The target is an MmcQ/YjbR family DNA-binding protein from Actinomycetes.

Target sequence: MARSRKARESDIDEVALALPRTTKVPGWAGLPSYQVSRKFFVGYRSPRPDALDAATGERLTDVLVFRVPDEGDKLAFVQGDGPWFTTDHVNGYNAVLLRLAHLGQLTRDELAEVIEDAWRSQAPKTVVRRWEDERPS

Starting minibinder sequence: SREEAREALAEMSADFFSDLFDAQILGPGGVSPSAIERAFRALVRRFAESQGISYAEAEEEVKESLIEELEKQGLEDDLEARIRRFLQ

Computed backbone of the complex, before any changes:
Amino acid sequence: MARSRKARESDIDEVALALPRTTKVPGWAGLPSYQVSRKFFVGYRSPRPDALDAATGERLTDVLVFRVPDEGDKLAFVQGDGPWFTTDHVNGYNAVLLRLAHLGQLTRDELAEVIEDAWRSQAPKTVVRRWEDERPS
Amino acid sequence: SREEAREALAEMSADFFSDLFDAQILGPGGVSPSAIERAFRALVRRFAESQGISYAEAEEEVKESLIEELEKQGLEDDLEARIRRFLQ
């Protein structure tokens, strides 16, 4: 089977906005965020004191936030071999973090699946069911 | 110094808004008025301790810094109005 190409930043906008009832709105510090029926599922995090560049000590400026359904899914992400992480502040939320600098460690299809799962976790169940029924199988 | 104190407060104020966004966006029920008040009081106490000044003195400076920082955040008009009203 052909392997999906590496994910890139423009895939976030493309995948998110293809999902039903999704809008792009300002989030942290006016940075882009994506909501389904007014519920956040993916977006850009402002530079924060809990997320620093180890080499420079400066706040990271390229952090993405993805909603996850629950604590179990969060642990699977952050304890896996991938680029996903969390911080002390974010540990209290069902979300995981990813740097844009590491986005290419995912394939486009892997990124799309994570975005779709984030959307599914926040979307009304009837919207999700209709979307699932209408997809090619 | 006063300049160092103002720079620290500006950063703490930006982080205050980012924490409110975290709670609003990622939390189970959004941001309540009481949560805003608790976060504000915690910030005032922290600044007062860091500067060795009274709560009342710190509160005045924190309010001024938060109002200035609020204008930079690009919030929706409704949320901005809620926070501005709280700070008055």

All structures were computed, and each mutation's effect was inferred from those predictions rather than measured.

## Round 1: Gln73Asn

Gln73Asn, in the binder's third helix, was predicted to bind more tightly and became the parent sequence. Glutamine had only grazed target Ala29 and Gly30, whereas asparagine settled against Trp28 and Ala29. Binder Phe17 and Leu75 also gained contact with target Trp28, suggesting that the shorter amide allowed a closer fit around that ring.

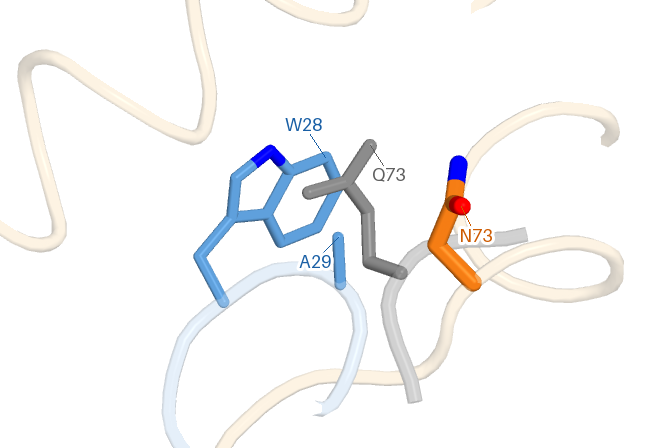
Gln73Asn, with the old side chain gray, the new one orange, and target Trp28 and Ala29 blue. Only one of the repeated predictions is pictured each time, with dashes for its possible hydrogen bonds; a bond that most other predictions lack is treated as absent in the text.

## Round 2: Gly74Tyr

The loop mutation Gly74Tyr caused a large predicted loss and was dropped. Glycine had lightly touched target Trp28 and Ala29; tyrosine found no lasting contact, and the binder sat differently on the target. The loop may need glycine's small size or backbone flexibility.

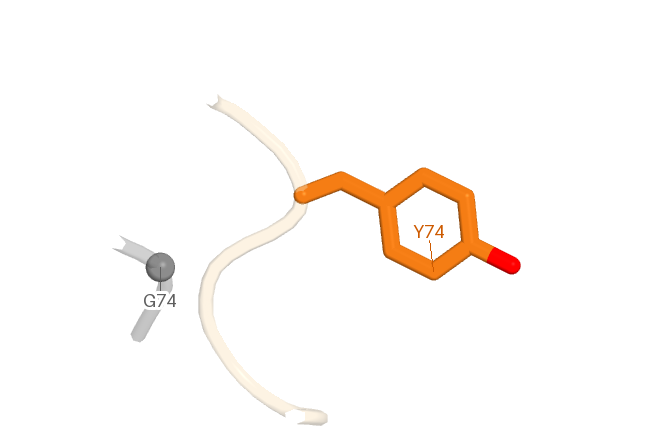
Gly74Tyr, with the previous binder overlaid on the new pose.

## Round 3: Phe17Leu

Phe17Leu, in the first helix, left predicted binding about the same, so phenylalanine stayed. Both side chains rested against target Trp28, suggesting that a hydrophobic group served here without having to be aromatic.

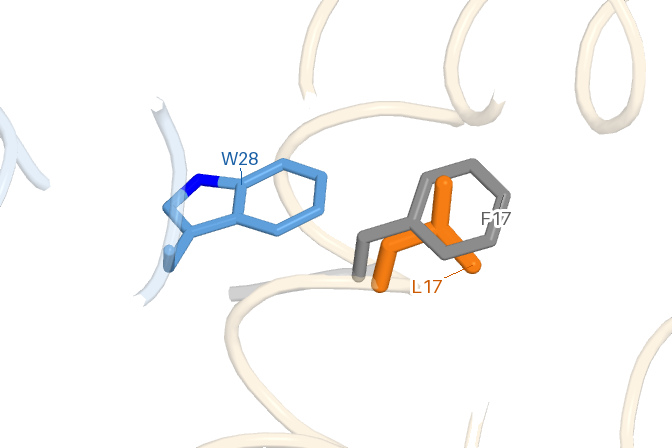
Phe17Leu beside target Trp28.

## Round 4: Phe21Tyr and Ala23Leu

With Phe21Tyr and Ala23Leu in the first helix, the modelled interaction got stronger, and both entered the parent sequence. Tyrosine lay against target Gly27 and Trp28 as phenylalanine had, while binder position 23 still only brushed target Tyr93. These contacts did not explain the gain, and neither mutation could be credited alone.

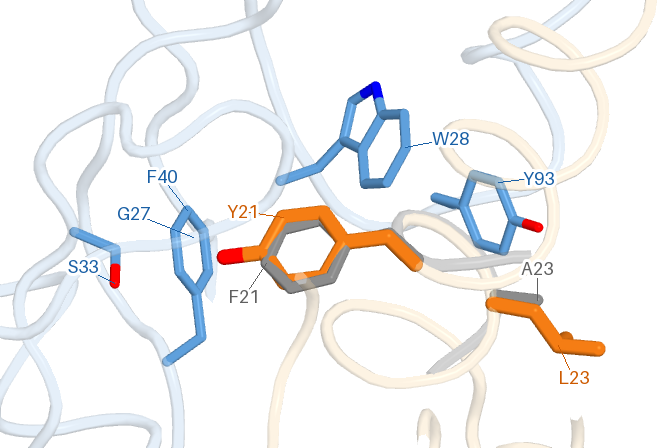
Phe21Tyr and Ala23Leu with target Gly27, Trp28, Ser33, Phe40 and Tyr93.

## Round 5: Leu75Ala

Leu75Ala, in the loop after the third helix, was predicted to bind more weakly and was not kept. Leucine had leaned on target Trp28, but alanine only just reached target Gly27. Lost hydrophobic cover on the tryptophan was a likely cause, although polar contacts along the binder's first helix also shifted.

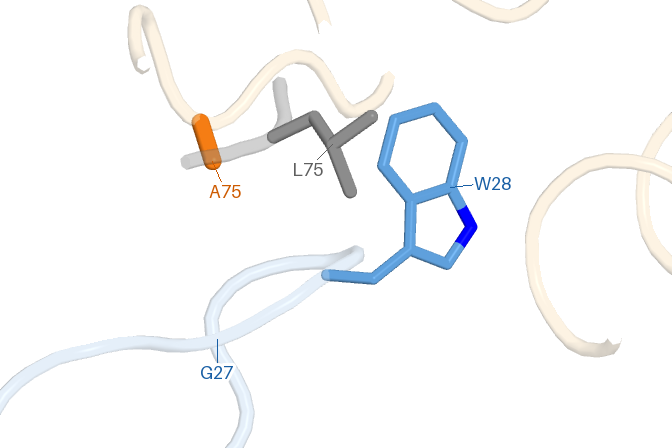
Leu75Ala near target Gly27 and Trp28.

## Round 6: Ile25Leu and Leu75Met

Pairing Ile25Leu in the first helix with Leu75Met in the loop gave a predicted loss, and the parent sequence stood. Leu25 still met target Phe40 but lacked isoleucine's backbone hydrogen bond to target Arg67. Met75 reached target Gly27 as well as Trp28, while binder Tyr21 lost contact with that glycine. Either mutation could have been responsible.

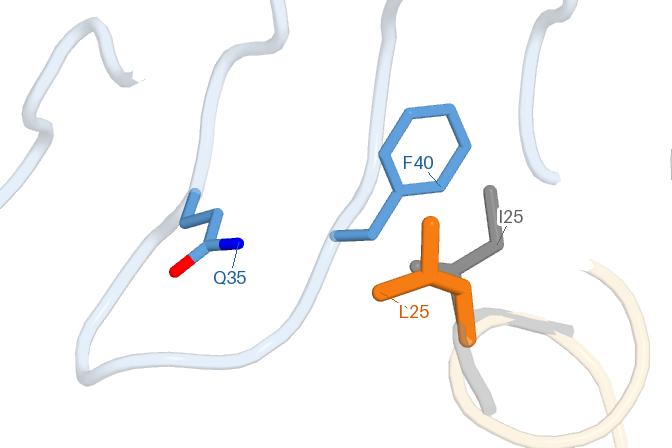
Ile25Leu with target Gln35 and Phe40.

## Round 7: Ile25Tyr and Asn73Tyr

Ile25Tyr with Asn73Tyr made the modelled interaction much weaker, and both were discarded. Tyr25 preserved the contacts with target Phe40 and Arg67, while Tyr73 held target Trp28 but lost Ala29. Binder Phe17 and Ser18 also came away from the tryptophan, so the added bulk may have disturbed the fit around it.

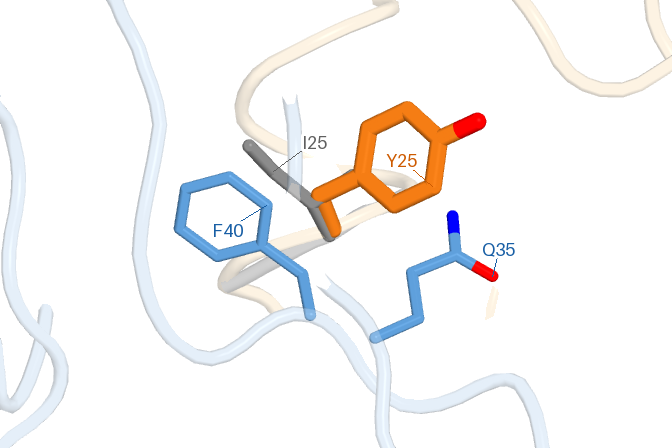
Ile25Tyr with target Gln35 and Phe40.

## Round 8: Glu76Asp

The loop mutation Glu76Asp made little difference to predicted binding and was not adopted. Glutamate had barely reached target Arg38, and the shorter aspartate had no consistent partner. Despite the opposite charges, that pairing seemed to contribute little.

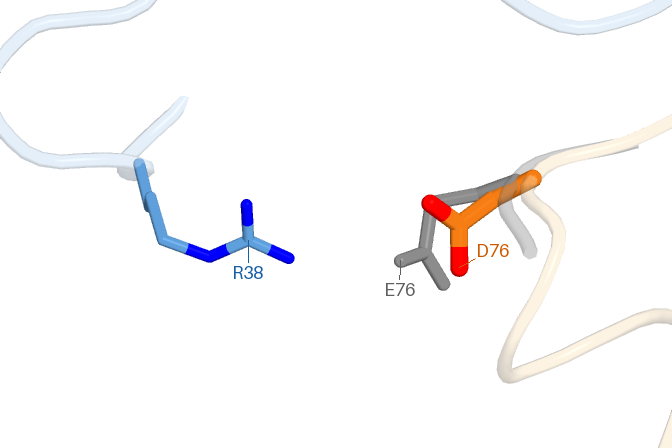
Glu76Asp near target Arg38.

## Round 9: Glu11Gln

Predicted binding was essentially unchanged by Glu11Gln in the first helix, and the parent sequence kept glutamate. Glutamine still lay against target Arg59 but, being neutral, gave up the salt bridge. That bridge appeared dispensable, perhaps because binder Asp15 could pair with the same arginine.

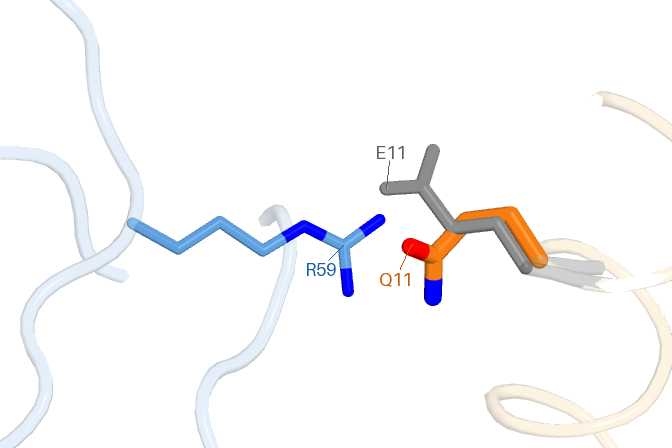
Glu11Gln beside target Arg59.

## Round 10: Asn73Ser

Asn73Ser weakened the modelled interaction and was set aside. Asparagine had fitted against target Trp28 and Ala29, whereas serine only skimmed the tryptophan, and binder Phe17 lost its contact there too. Since the longer glutamine had also fared worse, asparagine's intermediate size seemed to suit this site.

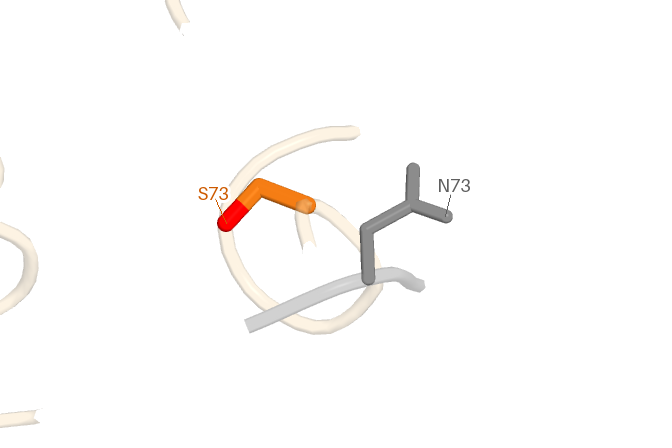
Asn73Ser, with the previous binder overlaid on the new pose.

## Round 11: Tyr21Gln and Gly27Trp

Tyr21Gln, combined with Gly27Trp in the loop after the binder's first helix, brought a large predicted loss; neither was kept. Gln21 retained contact with target Gly27 and Trp28 and added a hydrogen bond to the latter's backbone. Binder Trp27 rested on target Tyr93, which glycine had hardly touched. Farther away, however, binder Glu11 lost target Arg59 and binder Asp15 lost target Pro49, suggesting that the pair had shifted the helix.

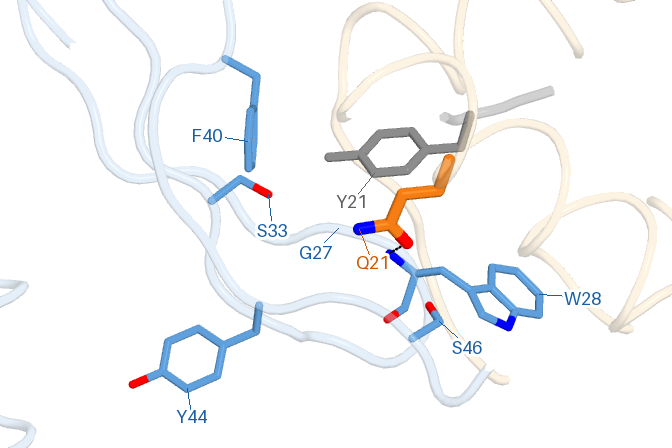
Tyr21Gln among target Gly27, Trp28, Ser33, Phe40, Tyr44 and Ser46.

## Round 12: Leu75Pro and Asp78Asn

A variant carrying Leu75Pro and, in the fourth helix, Asp78Asn was predicted to bind more weakly and went no further. Proline gave up leucine's contact with target Trp28, although binder Glu80 gained one. Position 78 had no regular target partner in either form. The result echoed Leu75Ala, pointing to the missing leucine without isolating it.

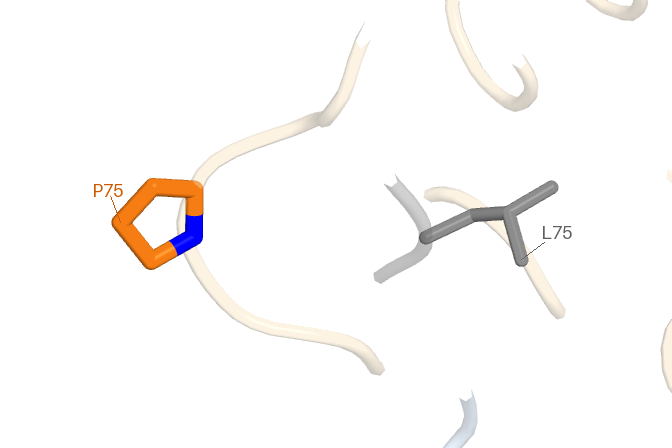
Leu75Pro, with the previous binder overlaid on the new pose.

## Round 13: Ala14Arg and Ile25Val

Ala14Arg and Ile25Val, both in the first helix, produced a predicted gain and joined the parent sequence. Arginine lay against target Trp28, which alanine had scarcely reached. Valine, beta-branched like isoleucine, kept the contact with target Phe40 and the backbone hydrogen bond to Arg67. Extra cover on the tryptophan was a plausible explanation, but neither mutation was tested alone.

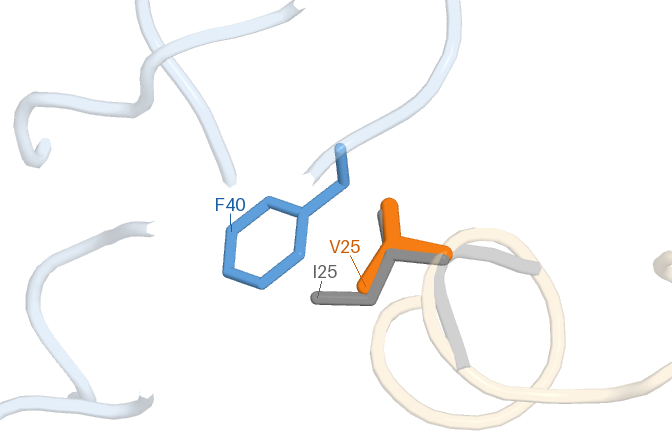
Ile25Val beside target Phe40.

## Round 14: Asp15Glu

With Asp15Glu in the first helix, the modelled interaction held about level, and aspartate was retained. It had made a salt bridge with target Arg59, a contact with Pro49 and a backbone hydrogen bond to Arg48; glutamate merely grazed Arg48. A new salt bridge from binder Asp22 to target Arg48 may have compensated.

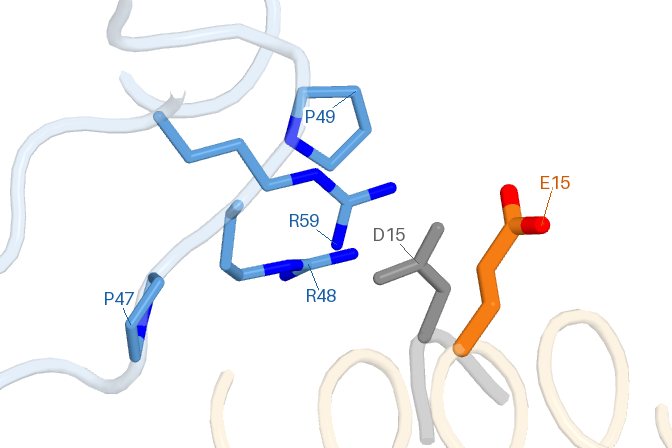
Asp15Glu with target Pro47, Arg48, Pro49 and Arg59.

## Round 15: Asp15Gln and Tyr21Phe

Asp15Gln with Tyr21Phe was predicted to bind about as tightly as the parent sequence, which stayed in place. Gln15 lost the salt bridge to target Arg59 and only brushed Arg48 and Pro49. Phe21 covered target Gly27 and Trp28 as tyrosine had. Unless their effects cancelled, neither the charge nor the hydroxyl mattered much.

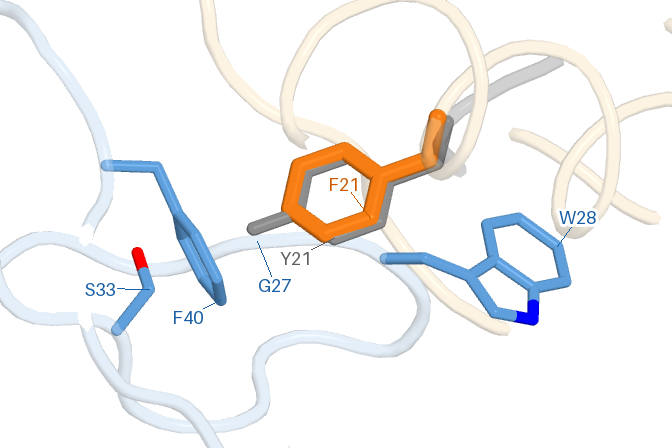
Tyr21Phe with target Gly27, Trp28, Ser33 and Phe40.

## Round 16: Leu23Ala and Leu26Ala

Leu23Ala and Leu26Ala, in the first helix, together gave a predicted loss and were dropped. Binder position 23 remained marginal to target Tyr93. Leu26 had nestled among target Phe40, Val65, Arg67, Tyr93 and Ala95; alanine kept only Tyr93 and added a backbone hydrogen bond with target Asn94. Emptying this largely hydrophobic pocket was the likelier cause.

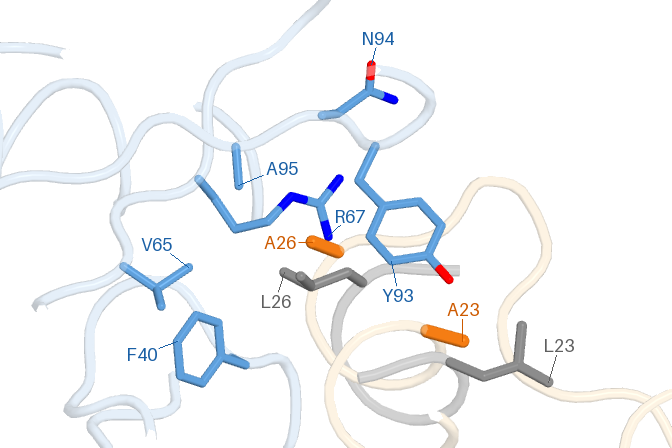
Leu26Ala and Leu23Ala with target Phe40, Val65, Arg67, Tyr93, Asn94 and Ala95.

## Round 17: Ser18Tyr and Asn73Phe

Ser18Tyr in the first helix, together with Asn73Phe, was predicted to bind far more weakly, and the parent sequence was retained. Tyr18 spread over target Trp28, Ala29, Ser46 and Arg48 but lost serine's hydrogen bond to Arg48. Phe73 lost asparagine's contacts with target Trp28, Ala29 and Gly30. Binder Arg14 and Phe17 also left the tryptophan, consistent with crowding by one or both new rings.

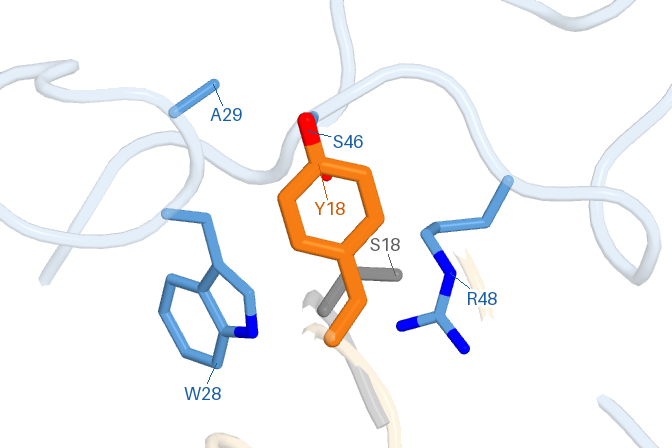
Ser18Tyr with target Trp28, Ala29, Ser46 and Arg48.

## What the predictions favor

The best design came from round 13 and carried Ala14Arg, Phe21Tyr, Ala23Leu, Ile25Val and Gln73Asn. It was predicted to bind far more tightly than the start, with a confidently modelled interface.

Final sequence: SREEAREALAEMSRDFFSDLYDLQVLGPGGVSPSAIERAFRALVRRFAESQGISYAEAEEEVKESLIEELEKNGLEDDLEARIRRFLQ

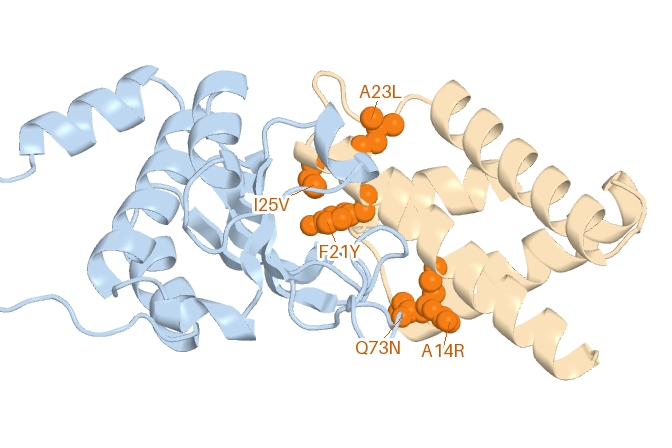
The final complex, with the target pale blue, the binder pale orange and side chains that differ from the start as orange spheres.

The predictions favor a binder that surrounds target Trp28, here with Arg14, a hydrophobic residue at 17, Ser18, an aromatic ring at 21, Asn73 and Leu75. Single mutations most directly support asparagine at 73, glycine at 74 and leucine at 75.

Around target Phe40, they favor a beta-branched residue at binder position 25 and a pocket-filling leucine at 26, though this evidence came from paired mutations. Binder Asp19 and Asp22 complemented target Arg48 and Arg45 but were never varied, while the charge at either binder position 11 or 15 appeared optional.

The predictions disfavor tyrosine at binder position 74 and smaller side chains at 75 or, less certainly, 26. Aromatic rings at 73 also look best avoided, since both variants carrying one, each alongside another mutation, showed large predicted losses.